# Reshaping a minibinder for a Hungatella 4'-phosphopantetheinyl transferase

The target is a 4'-phosphopantetheinyl transferase from Hungatella, possibly a single domain of it.

Target sequence: MVWIYRAFFEPGTGGNKRETEHEQGLLLLRRALREQYGIDCGDGRKPDLMEGAHGKPYLREYPQIQFNISHCMGLAVLAVGDCSVGIDVEYVRPYREPLLKRVLSETELRQMEAAGEAGREELFFRFWTLKESYVKAVGCGITVPLQDISFQIGDNGGITCEKTGWKFRQWILAGGYVLSACVSGEGEIRLAEQEGRP

Starting minibinder, 87 residues: MRDLSPEERAEAEAIRERLADLLMNGGPGEYAEEIIDLARRFAEFLRPEHAARLLEIADVYERAYPERNDYNLRLAGTYMLVVIYLD

Co-folded model of the target and the binder:
């Protein structure tokens, strides 16, 4: 079982944006530990985190509970479960055209061309967040070429990838966000109740 | 990017523009010392998630350059381009 948590929040003002995003991610992790595992970090205490070889955080006391966090402009997200997990969220916005051939596979470039101009910004971030969710789930850092992590997104929104042993889910969220999750194994993926509004 | 003063934003944009030009128009390892320096300086303007990633990429680039590992230089360069334009 893998759970997906989401919290919308007001970004910090001035120099506190980093602390605000970090705190929101940790609050989601505390909530998930309590709700899904019966673990209470105590009043005012933060989860005790370690870092893996490529900087992916894990729980010192509960390494069997795997998680991954991402944040983007007033949204924090968490994936947590008993398998390898990765999650990524981005706000849909313009991208630089010359970047496409360096990031996207040939198959993905053909999908971009087929989508027409109106859908390309969203489609790029759909591919990007899928690739990042995979990289984070595997924990490989920047050791895999982005073009080798290739997806097909069908007309019905179905997502396929040649990376065997990995399952992907994607949500287009209110406020212009794309959220992608990557998990190992065949366990069910569920959304927890959203906190806050866009 | 972090909340930046107008001066910080102008500096960040100049660094982004120069770094992107070197990465898009140079060959593998060409201008490597400048690329590494610019990446580390640009990281100071990014939000923490992107800053940490850019610093990791710069370290990979720095290790790959002396060995003329064109594959890893191109890979790190692509990741640099993406990170500097995500924020």
């Amino acid at each position: 079982m893998v759970w997906i948590y989401r919290a919308f929040f007001e970004p910090g003002t001035g120099g506190n944006k980093r602390e605000t995003e970090h705190e929101q991610g940790l609050l989601l992790l505390r909530r998930a530990l309590r709700e899904q595992y019966g673990i209470d970090c105590g009043d005012g205490r933060k989860p005790d985190l370690m870092e893996g070889a490529h900087g992916k955080p894990y729980l010192r006391e509960y390494p069997q509970i795997q998680f991954n966090i991402s944040h983007c402009m007033g949204l924090a997200v968490l994936a947590v479960g008993d398998c390898s997990v990765g999650i990524d969220v981005e706000y849909v916005r313009p991208y630089r055209e010359p970047l496409l051939k360096r990031v996207l596979s040939e198959t993905e470039l053909r999908q971009m061309e087929a989508a027409g101009e109106a859908g390309r910004e969203e489609l790029f971030f759909r591919f990007w967040t899928l690739k990042e969710s995979y990289v984070k789930a595997v924990g490989c850092g920047i050791t895999v070429p982005l073009q080798d992590i290739s997806f097909q997104i069908g007309d019905n929104g179905g997502i396929t990838c040649e990376k065997t042993g990995w399952k992907f889910r994607q949500w287009i969220l209110a406020g212009g966000y794309v959220l992608s999750a990557c998990v190992s194994g065949e366990g069910e993926i569920r959304l927890a109740e959203q906190e806050g509004r866009p | 990017m972090r909340d930046l003063s107008p001066e910080e934003r102008a500096e960040a944009e100049a660094i982004r523009e120069r770094l992107a030009d070197l990465l898009m128009n140079g060959g593998p390892g060409e201008y490597a010392e400048e690329i590494i320096d610019l990446a580390r300086r640009f990281a100071e303007f990014l939000r923490p998630e992107h800053a940490a990633r850019l610093l990791e990429i710069a370290d990979v680039y720095e290790r790959a350059y002396p060995e003329r590992n064109d594959y890893n230089l191109r890979l790190a360069g692509t990741y640099m381009l993406v990170v500097i334009y995500l924020d």

The target's site includes a hydrophobic patch around Leu99 and Trp128, the nearby Arg96 and Arg102, and a loop bearing Ile142 and Pro145. All structures and binding outcomes here are computational estimates, and none has been measured. Each round makes swaps in the current lead, the best binder so far, and is judged against it.

## 1. Ala76Thr and Val82Ala

In binder helix 4, Ala76 has no steady contact, while Val82 rests against target Leu99 and Trp128. Predicted engagement of the target intensifies greatly, and the variant becomes the current lead.

Thr76 grazes target Ile142, and Ala82 keeps only Trp128. Binder helix 1 gains contacts with target Arg96 and Arg102, so the smaller residue 82 may let the binder settle closer, though neither swap is isolated.

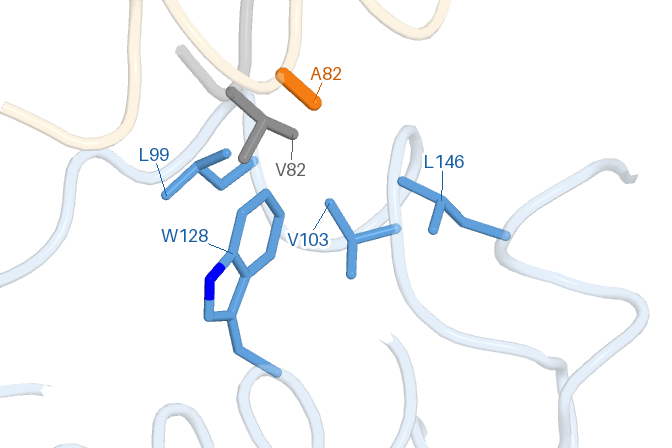
Val82Ala near target Leu99 and Trp128, with the old side chain gray, the new one orange and target residues blue. The close-ups each come from a single predicted structure, whose polar contacts are dashed; the description keeps to bonds found in a majority of the models.

## 2. Glu13Gln and Tyr85Arg

Glu13 in helix 1 forms a salt bridge with target Arg96; Tyr85 in helix 4 lies against target Arg96, Pro98 and Leu99. According to the structural model, the pair sharply decreases binding and is dropped.

No reliable pose emerges. Removing an acid while adding a positive charge near target Arg96 plausibly creates repulsion.

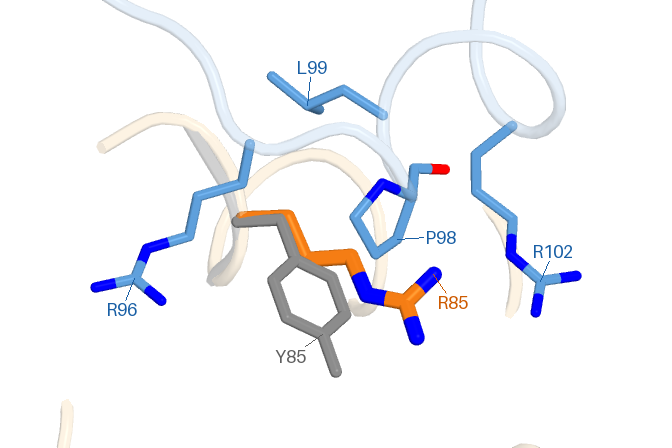
Tyr85Arg laid onto the earlier pose, near target Arg96 and Leu99.

## 3. Thr76Ala, Ala82Ile and Leu86Glu

Thr76 grazes target Ile142. Ala82 and Leu86 meet target Trp128, and Leu86 makes a backbone hydrogen bond to target Arg93. Our calculations indicate that the swaps are roughly neutral toward complex formation, so the lead stays.

In a different pose, Ile82 reaches target Leu99, Arg102, Val103 and Leu146, while Glu86 pairs with Arg102. These contacts may offset those lost.

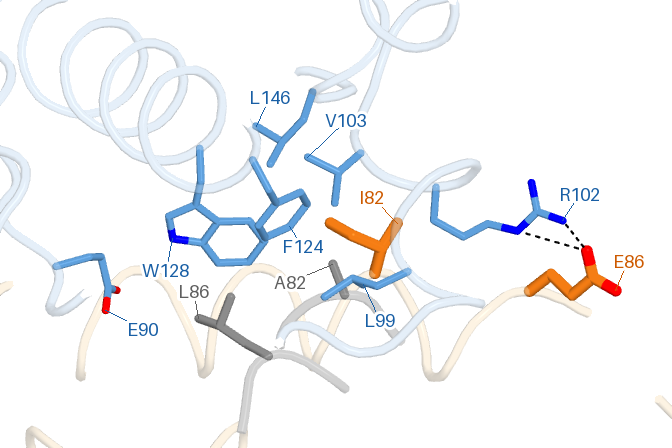
Ala82Ile and Leu86Glu with target Leu99, Arg102 and Trp128.

## 4. Glu49Pro and Ile57Gln

In helix 3, Glu49 hydrogen-bonds to target Ser70 and His71 and pairs with Lys136, while Ile57 covers target Ile142. For this binder, the swaps are predicted to hinder binding and are discarded.

The pose changes, Pro49 has no steady partner, and Gln57 only brushes target Arg18. Lost polar bonds and lost hydrophobic packing could both contribute.

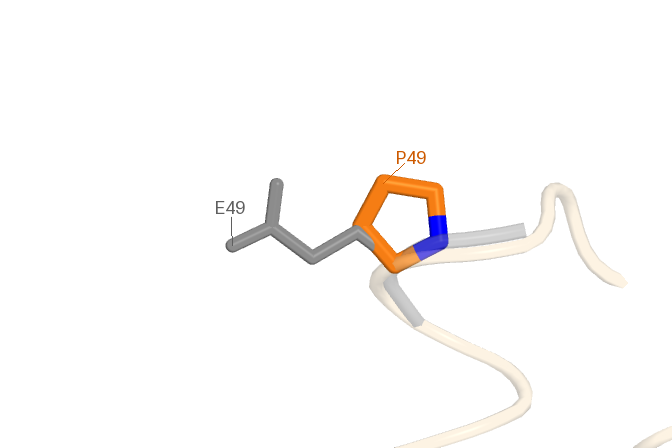
Glu49Pro, with the old binder laid onto the new pose.

## 5. Met24Glu and Tyr85Phe

Met24 in helix 1 leans on target Arg102, and Tyr85 on target Arg96, Pro98 and Leu99. Modelled engagement persists about unchanged, and the lead is retained.

Glu24 forms a salt bridge with target Arg102, perhaps only repaying the lost packing. Phe85 holds target Arg96 and Leu99, suggesting that the hydroxyl is dispensable.

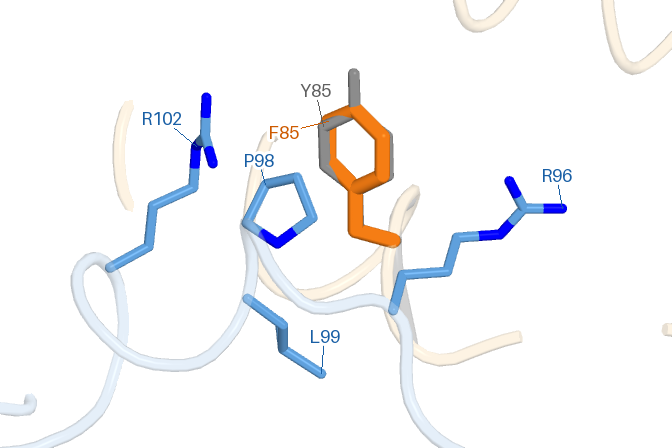
Tyr85Phe beside target Arg96, Pro98 and Leu99.

## 6. His50Tyr and Tyr85Glu

His50 in helix 3 hydrogen-bonds to target Glu90, and Tyr85 covers target Arg96, Pro98 and Leu99. In the model, these swaps decrease binding, and neither is kept.

Tyr50 loses the bond, and Glu85 pairs with target Arg96. The pose shifts and helix 1 sheds contacts, so the new salt bridge apparently cannot cover the losses.

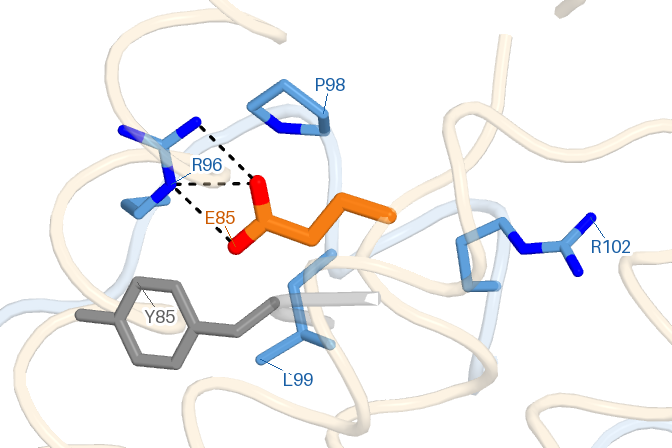
Tyr85Glu near target Arg96 and Leu99, with the old binder laid onto the new pose.

## 7. Met24Ile, Glu56Arg and Thr78Asp

Met24 rests on target Arg102, which Thr78 in helix 4 only grazes; Glu56 in helix 3 meets target Ile142. Calculations indicate that the trio favors complex formation, making it the current lead.

Asp78 forms a salt bridge with target Arg102, from which Ile24 largely withdraws. Arg56 lies against target His54 and Gly55. Either new interaction could explain the gain.

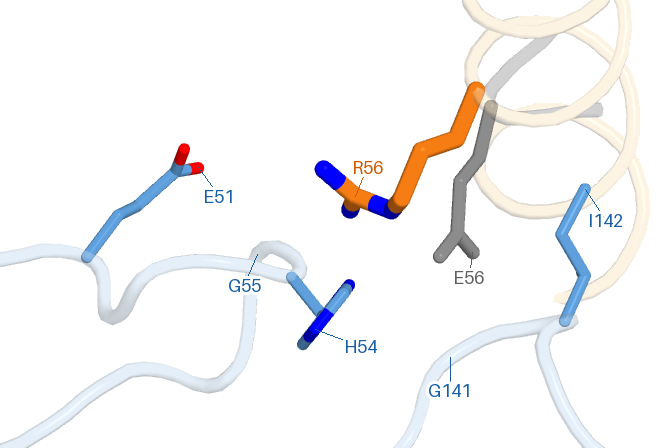
Glu56Arg with target His54, Gly55 and Ile142.

## 8. Gly27Glu and Leu75Ile

Gly27, in a binder loop, has no steady contact; Leu75 in helix 4 sits on target Thr143 and Pro145. The pair is predicted to hinder binding severely and is dropped.

Glu27 remains unengaged, and Ile75 adds target Ile142. These contacts do not explain the loss.

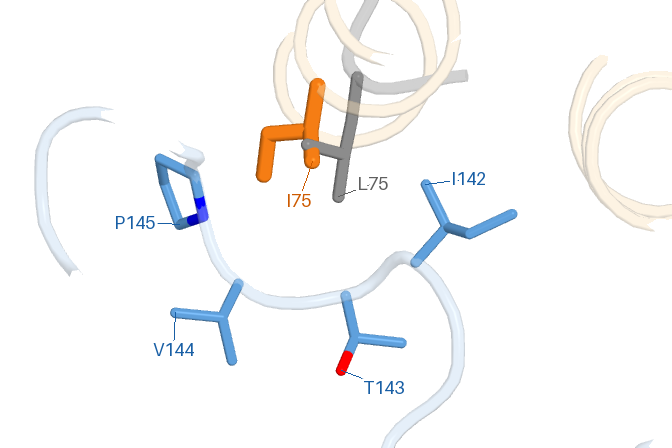
Leu75Ile beside target Ile142, Thr143 and Pro145.

## 9. Glu49Gly and Leu75Ile

Glu49 bonds with target Ser70, His71 and Lys136, and Leu75 touches target Thr143 and Pro145. Computed engagement wanes, so the lead stands.

Ile75 again adds target Ile142, but Gly49 merely brushes target His71. Losing the glutamate's polar network is a plausible cost, and glycine may also loosen the helix.

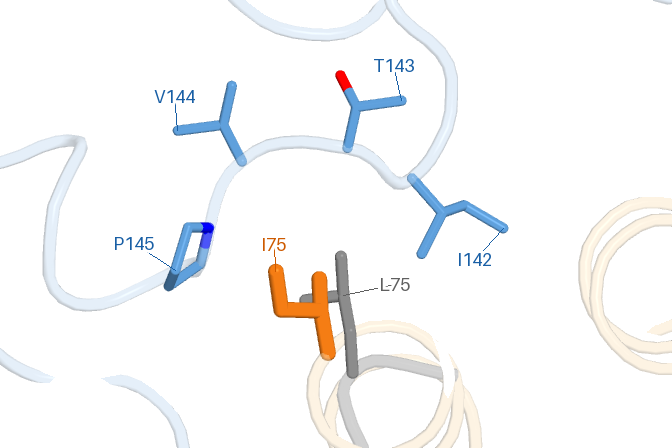
Leu75Ile against the target loop from Ile142 to Pro145.

## 10. Arg16Ala, Arg53His and Ile57Arg

Arg16 in helix 1 abuts the like-charged target Arg96. In helix 3, Arg53 pairs with target Glu132 and Ile57 covers target Ile142. The model shows binding essentially unaffected, and the swaps are not adopted.

The binder docks differently: His53 loses the bridge, and Arg57 approaches target Arg18. Ala16 may compensate by relieving repulsion.

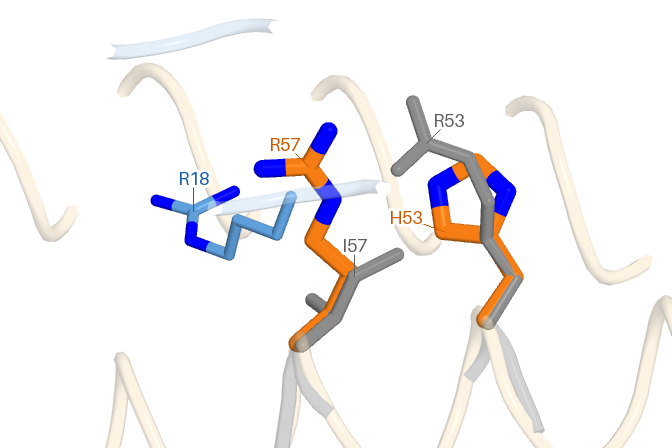
Arg53His and Ile57Arg with target Arg18, the old binder laid onto the new pose.

## 11. Leu81Pro and Ala82Tyr

In helix 4, Leu81 contacts target Arg102 and Ala82 contacts target Trp128. Our calculations indicate that the pair strongly disfavors complex formation, and it is discarded.

The binder cannot be placed with confidence. Proline probably disrupts the helix, and tyrosine may be too bulky here.

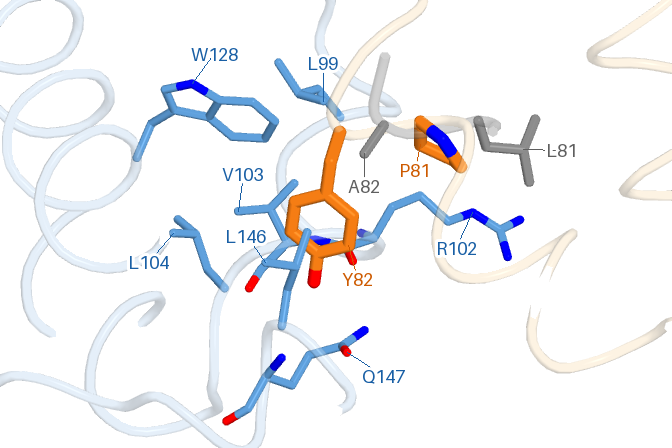
Leu81Pro and Ala82Tyr laid onto the earlier pose, near target Arg102 and Trp128.

## 12. Leu75Ile and Tyr85Leu

Leu75 touches target Thr143 and Pro145; Tyr85 touches target Arg96, Pro98 and Leu99. For this binder, the swaps are expected to help binding, and both enter the current lead.

Ile75 keeps target Pro145, and Leu85 keeps target Arg96 and Leu99. In helix 1, Glu17 replaces Glu13 as the partner of target Arg96, and Leu23 gains a backbone hydrogen bond to target Arg102. A compact residue 85 may permit this adjustment, though it is not tested alone.

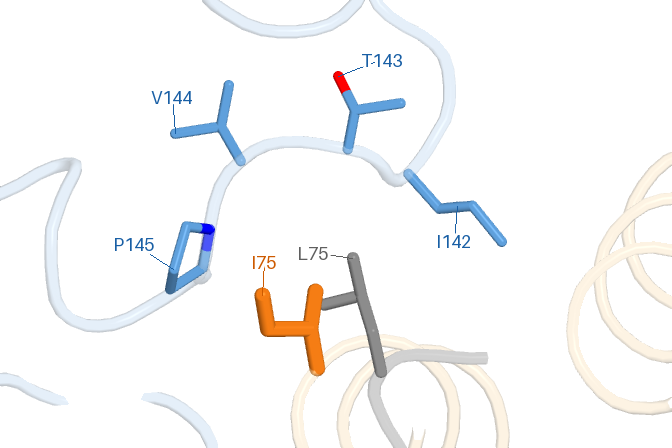
Leu75Ile with target Thr143, Val144 and Pro145.

## 13. Arg16Glu, Glu49Asp and Leu86Gly

Arg16 and Glu49 now only graze target Arg96 and His71, respectively. Leu86 nestles among target Leu99, Phe124, Phe125 and Trp128. Predicted engagement wanes steeply, leaving the lead in place.

In a new pose, Glu16 pairs with target Arg96, Asp49 is unengaged, and Gly86 leaves the hydrophobic patch. Unlike in round 3, no enlarged residue 82 offers replacement packing, which may explain the difference.

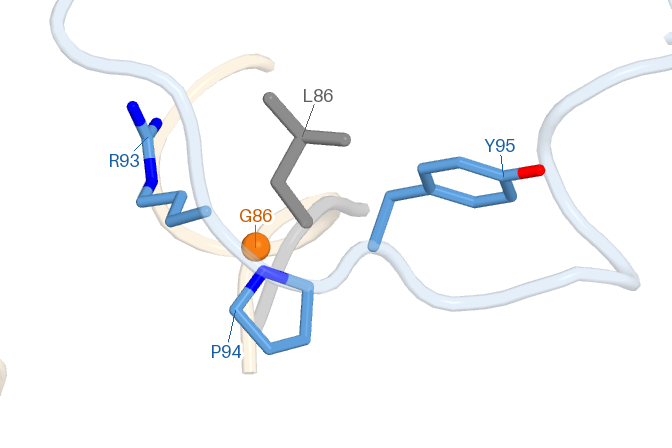
Leu86Gly near target Arg93, Pro94 and Tyr95, with the old binder laid onto the new pose.

## 14. Asn72Leu and Val83Asn

Neither of these helix 4 residues steadily touches the target. According to the model, the swaps decrease binding, and they are set aside.

The replacements make no steady contact either, yet Glu17, Arg56 and Leu81 each lose one. Polar Asn83 may disturb the binder's own packing.

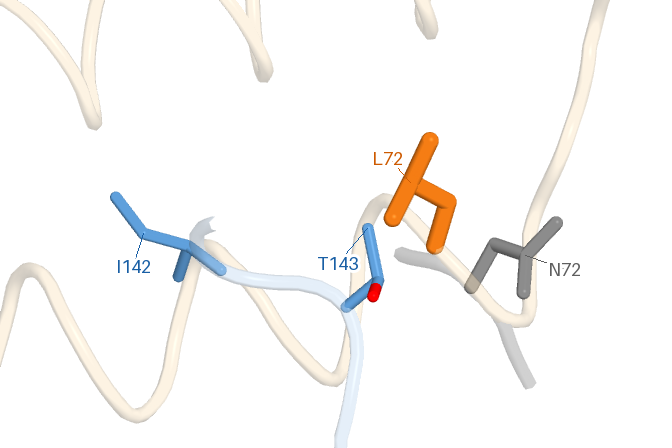
Asn72Leu with target Ile142 and Thr143.

## 15. Gly27Glu and Asn72Leu

Gly27 and Asn72 both lack steady target partners. The pair is calculated to be about neutral toward complex formation and is not carried forward.

Both positions stay unengaged. This tolerance points toward Val83Asn as the liability in round 14, and leaves round 8 unexplained.

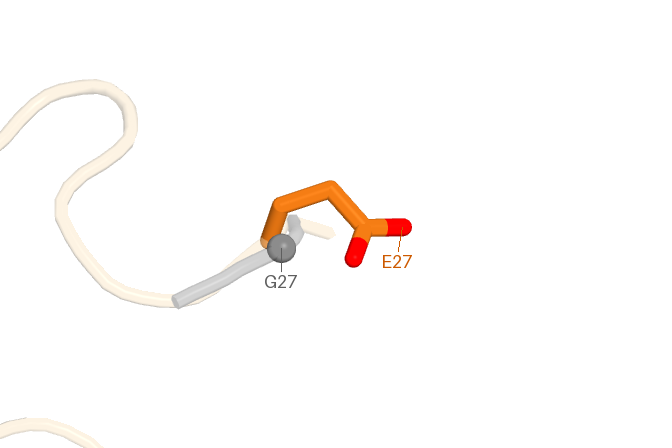
Gly27Glu, with no target residue close enough to draw.

## 16. Ala32Gly and Tyr71Glu

Ala32 in helix 2 has no steady contact, and Tyr71 in helix 4 skims target Pro145. The swaps are predicted to be roughly binding-neutral, so the lead is unchanged.

Neither new residue holds the target, suggesting that both positions are peripheral.

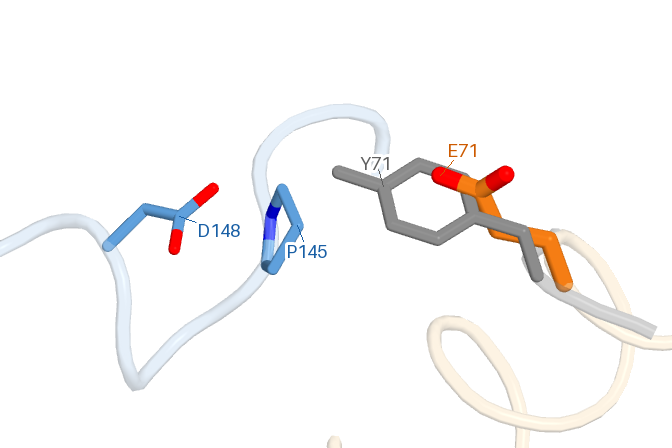
Tyr71Glu with target Pro145 and Asp148.

## What the target wants

The best design comes from round 12 and is predicted to bind far better than the start, with a confidently modelled interface. It carries Met24Ile, Glu56Arg, Leu75Ile, Ala76Thr, Thr78Asp, Val82Ala and Tyr85Leu.

Final sequence: MRDLSPEERAEAEAIRERLADLLINGGPGEYAEEIIDLARRFAEFLRPEHAARLLRIADVYERAYPERNDYNLRITGDYMLAVILLD

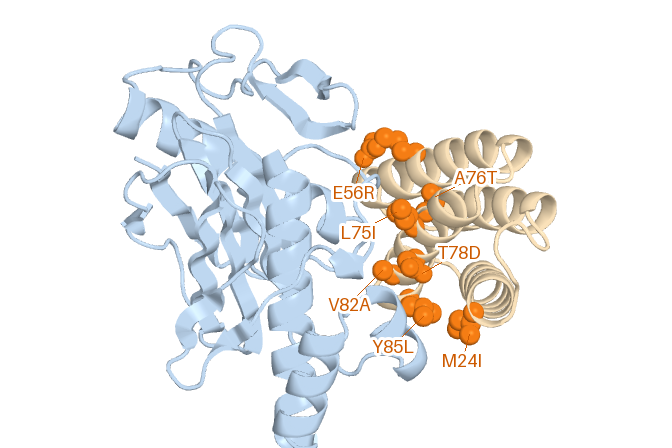
The final complex, with the target pale blue, the binder pale orange and changed side chains as orange spheres.

The predictions favor an intact, largely hydrophobic helix 4. Small Ala82 meets target Trp128, Leu86 covers the aromatic patch, and Leu81 and Leu85 share target Leu99. Ile75 and Tyr79, with Ile57 and Val60 from helix 3, hold the target's Ile142 to Pro145 loop.

Around this core, they favor complementary charges: binder Glu17 and Asp78 face target Arg96 and Arg102, and binder Arg47 and Arg53 face target Glu21 and Glu132. Binder Arg56 reaches target His54.

Because swaps come in groups, individual cautions are inferences. The predictions argue against charge at binder position 85, proline at 81 with a bulky aromatic at 82, a polar residue at 83, glycine at 86, and shortening Glu49.